# A nanobody against a bacterial DUF86 protein

The target is a bacterial DUF86 domain-containing protein, or possibly one domain of it. The site is largely helical and mixes hydrophobic side chains with acidic and basic ones.

Target sequence: MPIEPDDVVLNKAAIIERSLRRVREEYAADPELRNFTHIDAMTLNIERACQAAIDLALHVVSVRHLGMPQSSGDAFKLLNRAGLLSVKISAAMSSMTGFRNIAVHEYQDLSLEVLHSIAEAGWLDLVAFCREMGVEIRI

Starting nanobody (VHH): QLQLVESGGGLVQAGGSLRLSCTASGSSFGMGWFRQGPGKEREFVAVIIVSDGDTYYVDSVKGRFTISRDNAKNTLYLQMNSLKSEDTAVYYCAAWLGFWTDDRYWGKGTRVTVSS

Folding the sequences together gives this model.
Amino acid sequence: MPIEPDDVVLNKAAIIERSLRRVREEYAADPELRNFTHIDAMTLNIERACQAAIDLALHVVSVRHLGMPQSSGDAFKLLNRAGLLSVKISAAMSSMTGFRNIAVHEYQDLSLEVLHSIAEAGWLDLVAFCREMGVEIRI
Amino acid sequence: QLQLVESGGGLVQAGGSLRLSCTASGSSFGMGWFRQGPGKEREFVAVIIVSDGDTYYVDSVKGRFTISRDNAKNTLYLQMNSLKSEDTAVYYCAAWLGFWTDDRYWGKGTRVTVSS
Repeated sequence: MPIEPDDVVLNKAAIIERSLRRVREEYAADPELRNFTHIDAMTLNIERACQAAIDLALHVVSVRHLGMPQSSGDAFKLLNRAGLLSVKISAAMSSMTGFRNIAVHEYQDLSLEVLHSIAEAGWLDLVAFCREMGVEIRI
Repeated sequence: QLQLVESGGGLVQAGGSLRLSCTASGSSFGMGWFRQGPGKEREFVAVIIVSDGDTYYVDSVKGRFTISRDNAKNTLYLQMNSLKSEDTAVYYCAAWLGFWTDDRYWGKGTRVTVSS
């Protein structure tokens, strides 16, 4: 059963929506990932969307009293255990936290192939996450 | 390790249709099609998310191409209708074992030629 989104969930979903629209814009402007200005803007907005998804998950875990997450990825596992997030999207969000950690801490180690993959397909995982949290976003 | 085999390419007249197939040797999170036209770089065409069937298309093929998948056969399809000369390309099947990692696999491609 989908949850009733509160103001925090709605605000975080709006950040995801806005950030993913910017990712699409920047990728369209530089689909070959050759211009550092576009790559940096795109990557920043991917990271913003990822962080907002993590914050959304942590908020729901807290207000629903679903346990004490030991990491950002743990929050998504707790949502899955509570029946609020599917197994597939929980696994996708855990993989996303791995990317977000590299983007924040090891920026120069980012793979252009991963950036292509996120801009082409991976952003749909975040749309699905919002849907399972009770919010439709449009990119 | 993941093997992708495309088929169904060929010569077709403008306005015609073709259906491409791609059989995968294992599971993936998503599958998709890319194409590379003469003198052009490889471009994204379409993706389908295995778990829920969500699709996304490049604008130039929306309404003309349909991506679909037979889960039981582990086979990806691309139905291409209303073909135009600019659709002439080598079409590559792709599979992602994860969208957030460097874990994308490619087939060898199948050639589509659209004549006028």

All structures and outcomes here are computed rather than measured, with each effect judged by comparing modelled interfaces. Residues are numbered sequentially along each chain, not by an antibody scheme. Every variant makes one change to the binder, starting from the running best, and is compared with that design.

## Around target L124 and K88

The first change is I49R, at a binder isoleucine that rests against target L124. The variant ranks higher and becomes the running best. Arginine keeps that contact, hydrogen bonds to the L124 backbone and forms a salt bridge with target D125. This pairing probably outweighs the cost of approaching the positive target R131.

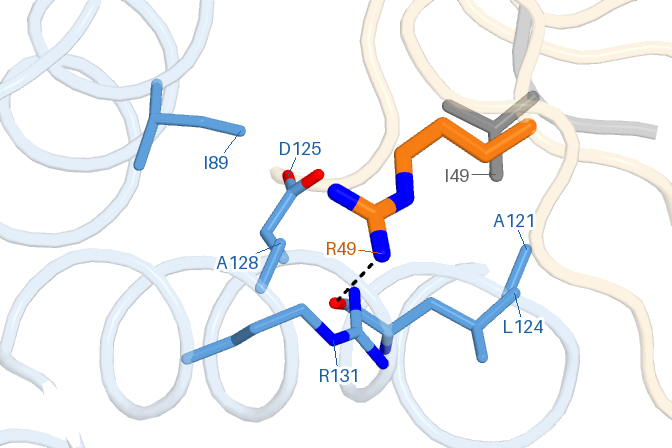
I49R near target L124, D125 and R131, with the old side chain gray, the new one orange and target residues blue. Dashes in these pictures mark polar contacts in a single prediction; the description keeps to bonds found in a majority of the models.

Binder Y56 lies against target R24 and W123 and hydrogen bonds to R24. Y56L is predicted to be very damaging and is dropped. Leucine reaches only W123, which suggests that the tyrosine's length and hydroxyl matter for engaging R24.

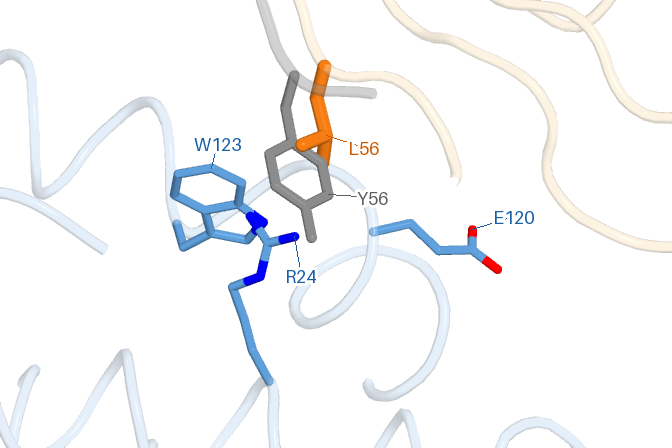
Y56L with target R24, E120 and W123.

S51R replaces a small serine in contact with target K88. It ranks far lower, so serine stays. The complex cannot be modelled with confidence, but a long cation beside a lysine would plausibly bring repulsion and crowding.

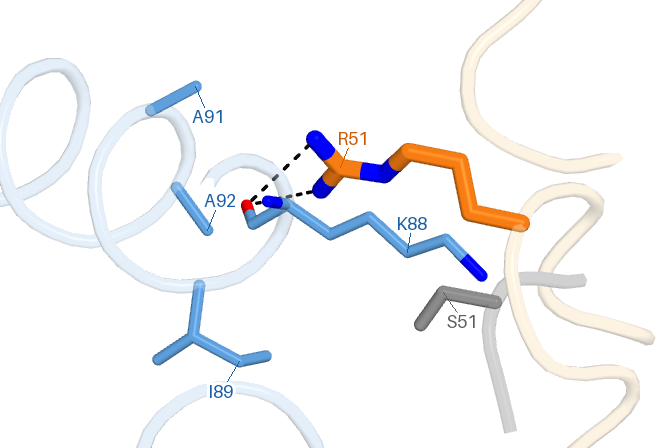
S51R with target K88, I89 and A92.

## The CDR3 contact surface

W100T changes a binder tryptophan that nestles among target C50, S95, M96, F99, I118, G122 and L126 and hydrogen bonds to D125. Predicted binding diminishes sharply, and the change is discarded. No reliable placement of the binder emerges, probably because threonine is much too small to fill this mostly hydrophobic pocket.

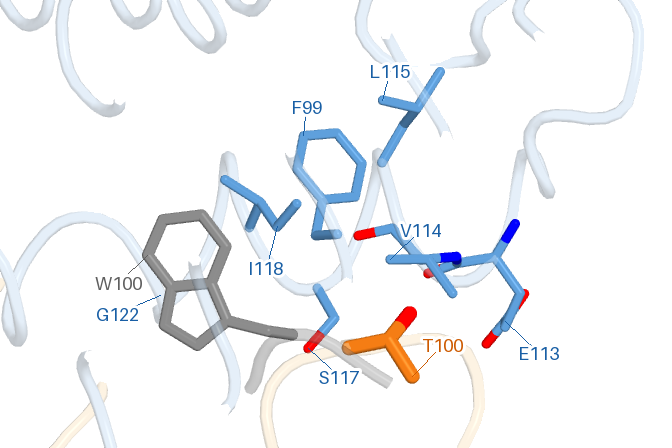
W100T laid onto the earlier design's pose, with target F99, S117, I118 and G122.

Next door, binder F99 covers target A121, G122 and D125. F99L ranks lower and is not kept. Of those partners leucine retains only G122, and binder F44 leaves target E120, although binder W96 and D102 gain some packing. A flat ring seems to cover this stretch better than a branched side chain.

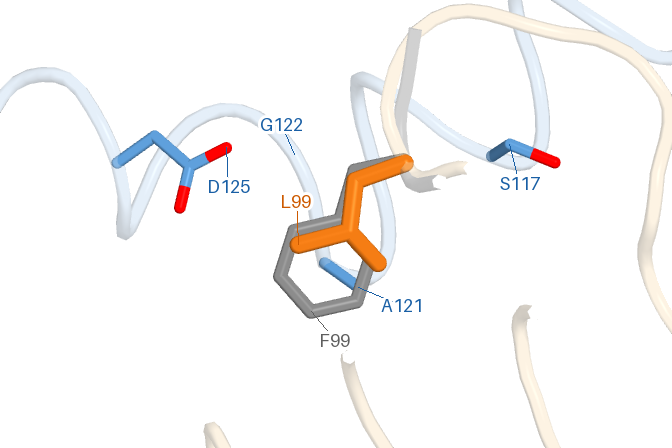
F99L with target S117, A121, G122 and D125.

G98D adds a side chain where the binder's glycine has no consistent target contact. The change is predicted to be strongly advantageous and is carried forward. Aspartate hydrogen bonds to target S95. Binder D102 also settles against target V114 and S117, and binder V47 against target A121, while binder R104 loses its salt bridge to target E113. The benefit may come partly from reseating the loop.

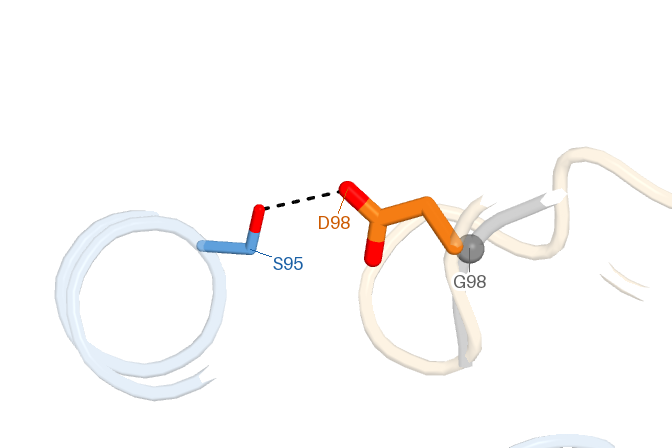
G98D beside target S95.

D102G removes the binder side chain now lying along target E113, V114 and S117. This is predicted to diminish binding, and aspartate is retained. Glycine only grazes E113 and S117, so lost packing is a likely cause, perhaps along with a floppier loop.

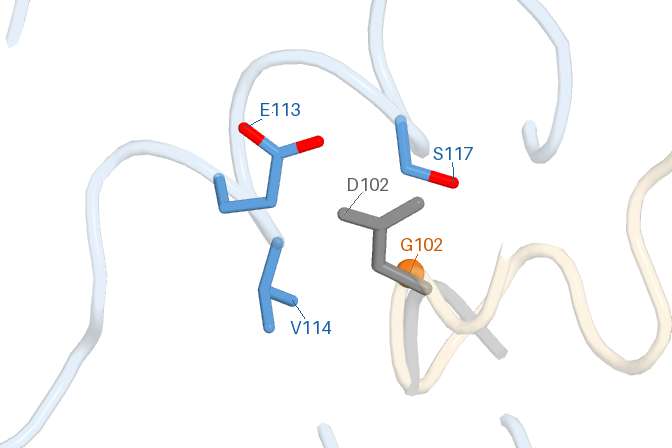
D102G with target E113, V114 and S117.

W100F puts a smaller aromatic in place of the binder tryptophan, which occupies the pocket and bonds to target D125. The variant falls far below the running best and is set aside. Its binding mode is uncertain in the model. Aromatic character alone is apparently insufficient, and the pocket may need the indole's size, its NH donor or both.

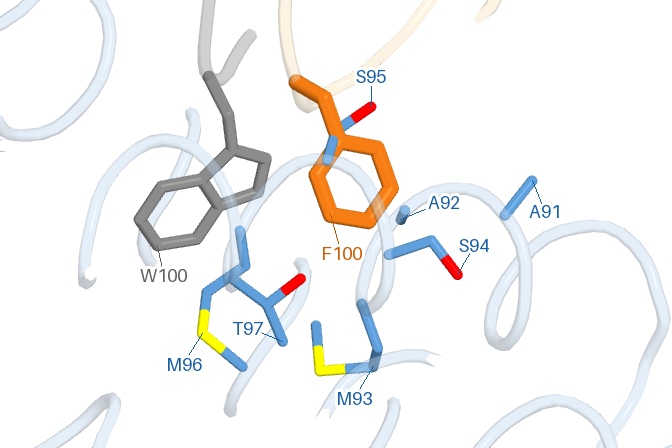
W100F laid onto the earlier design's pose, with target A92, S95 and M96.

## Polar contacts at target K88, S95 and D125

Binder S51 now only brushes target K88. S51E is predicted to boost binding and joins the running best. Glutamate makes fuller contact with the lysine, though without a modelled salt bridge. Charge complementarity would explain why an acid helps where arginine does harm.

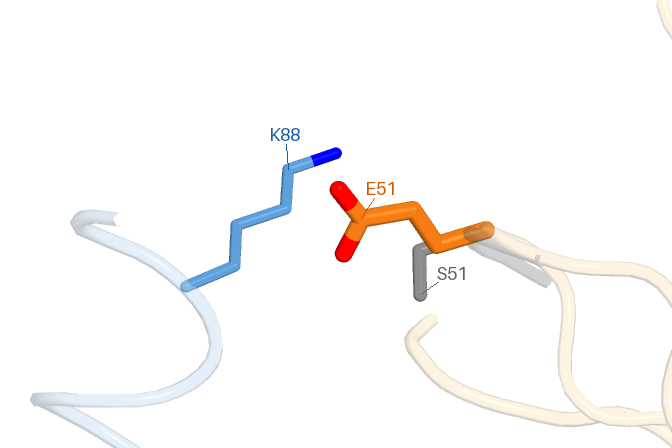
S51E beside target K88.

R49I returns to isoleucine at the binder position where arginine contacts target L124 and pairs with D125. It ranks far lower, and arginine stays. Isoleucine still touches L124, but the salt bridge is gone, as is the one between binder D52 and target R131. This supports an electrostatic role for the arginine.

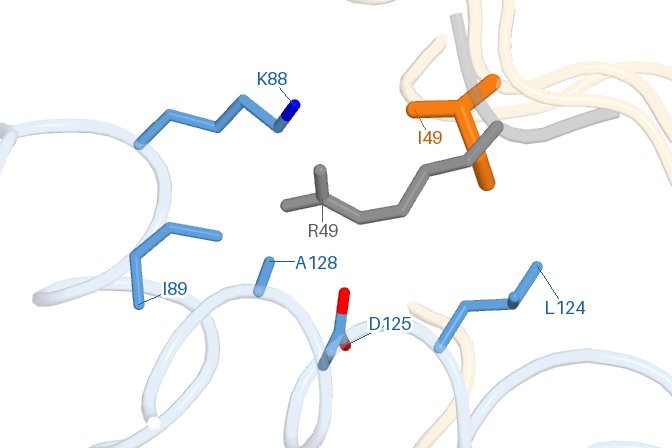
R49I with target L124, D125 and A128.

D98N swaps the binder aspartate that hydrogen bonds to target S95 for its neutral amide. The predicted damage is large, so the change is rejected. Asparagine still bonds to S95, so the mere presence of that bond cannot explain the advantage of aspartate. Binder D102 loses contact with target V114 and S117, hinting that the carboxylate helps position the loop.

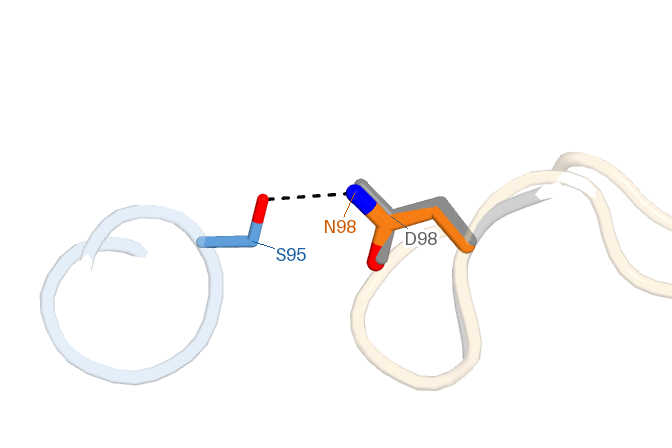
D98N beside target S95.

In CDR1, F29H replaces a phenylalanine that makes only glancing contact with target K88. This variant ranks higher and takes over as the running best. Histidine lies against target D125 and hydrogen bonds to it. A polar ring probably suits this charged surface better than a phenyl group.

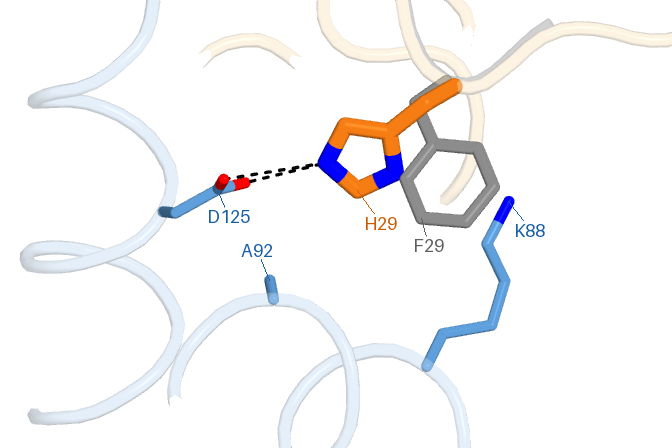
F29H with target K88, A92 and D125.

R49F substitutes a ring for the binder arginine that sits on target L124 and bridges to D125. It is predicted to diminish binding greatly and is dropped. Phenylalanine touches both residues but cannot pair with the acid. Binder F99 also loses its backbone hydrogen bond to target S117, and binder W100 its contact with target G122. Bulk appears to be no substitute for charge here.

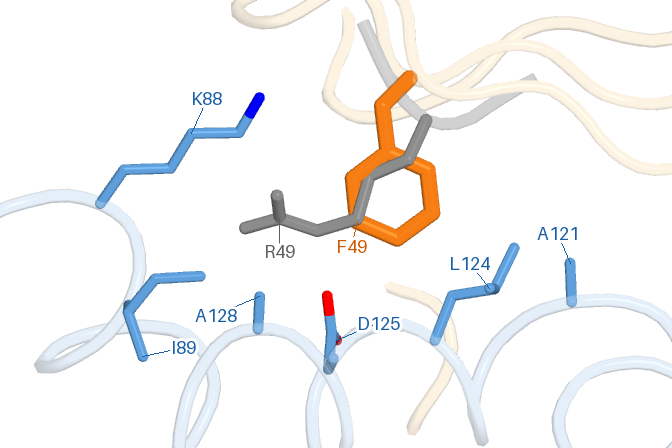
R49F with target A121, L124, D125 and A128.

## Along the target from R131 to S117

Binder T55 is at the margin, just within reach of target L124. T55W is predicted to be tolerated, ranking about level, and the running best stands. Tryptophan also only skims L124, although binder Y56 regains a hydrogen bond to target R24. The added bulk presumably lies mostly outside the interface.

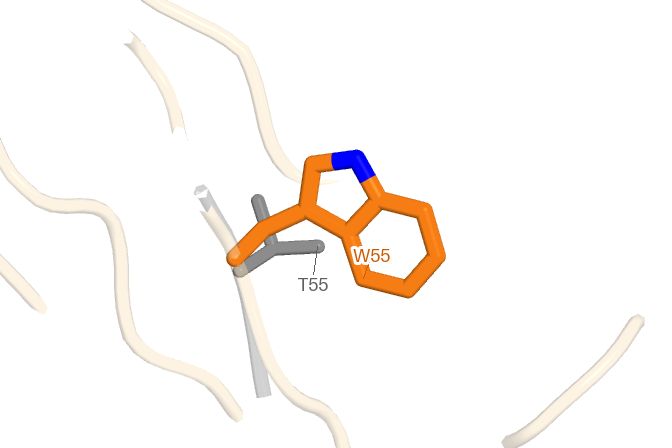
T55W, with no target residue close enough to be drawn.

D54E lengthens a binder acid that forms a salt bridge with target R131. The ranking is essentially unchanged, so aspartate remains. Glutamate preserves the bridge and adds some packing against R131, suggesting that charge matters more than length.

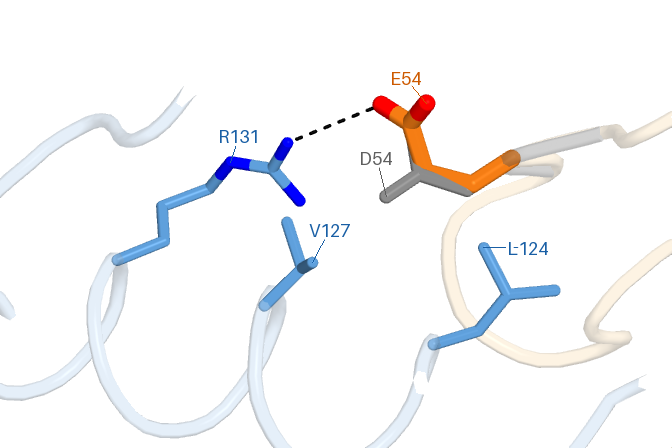
D54E with target L124, V127 and R131.

F99Y adds a hydroxyl to the binder residue whose ring covers target A121, G122 and D125 and whose backbone bonds to S117. It is predicted to be damaging and is not adopted. Tyrosine keeps all those contacts, so they do not explain the result. One possibility is the cost of partly burying an unpaired hydroxyl.

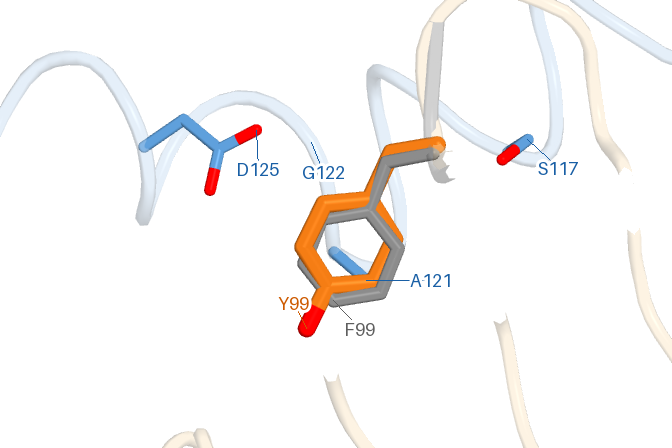
F99Y with target S117, A121, G122 and D125.

## The whole interface

The best design carries F29H, I49R, S51E and G98D. It ranks far higher than the start, and its interface is predicted with confidence.

Final sequence: QLQLVESGGGLVQAGGSLRLSCTASGSSHGMGWFRQGPGKEREFVAVIRVEDGDTYYVDSVKGRFTISRDNAKNTLYLQMNSLKSEDTAVYYCAAWLDFWTDDRYWGKGTRVTVSS

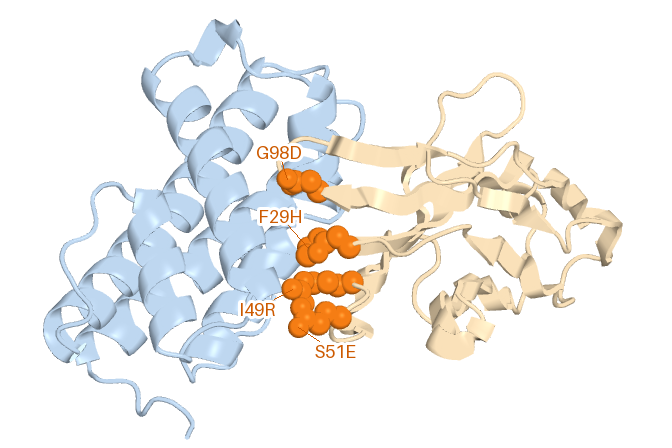
The final complex, with the target pale blue, the binder pale orange and the side chains changed by F29H, I49R, S51E and G98D as orange spheres.

The predictions favor a binder anchored through CDR3. That means tryptophan at 100 in the target's hydrophobic pocket, phenylalanine at 99 over target A121 and G122, aspartate at 98 by target S95, and aspartate rather than glycine at 102.

Around this core they favor polar partners matched to the target's charges. Target D125 is a hub, engaged by binder H29, R49 and W100. Binder 51 does best with glutamate beside target K88, despite the nearby target E132, and binder 56 with tyrosine across target R24 and W123. Binder acids at 52 and 54 pair with target R131, and either acid serves at 54.

The changes to avoid in the binder, by these predictions, are a smaller residue at 100, leucine or tyrosine at 99, a neutral amide at 98, leucine at 56, arginine at 51 and a hydrophobic residue at 49. Extra bulk at the peripheral position 55 brings no expected gain.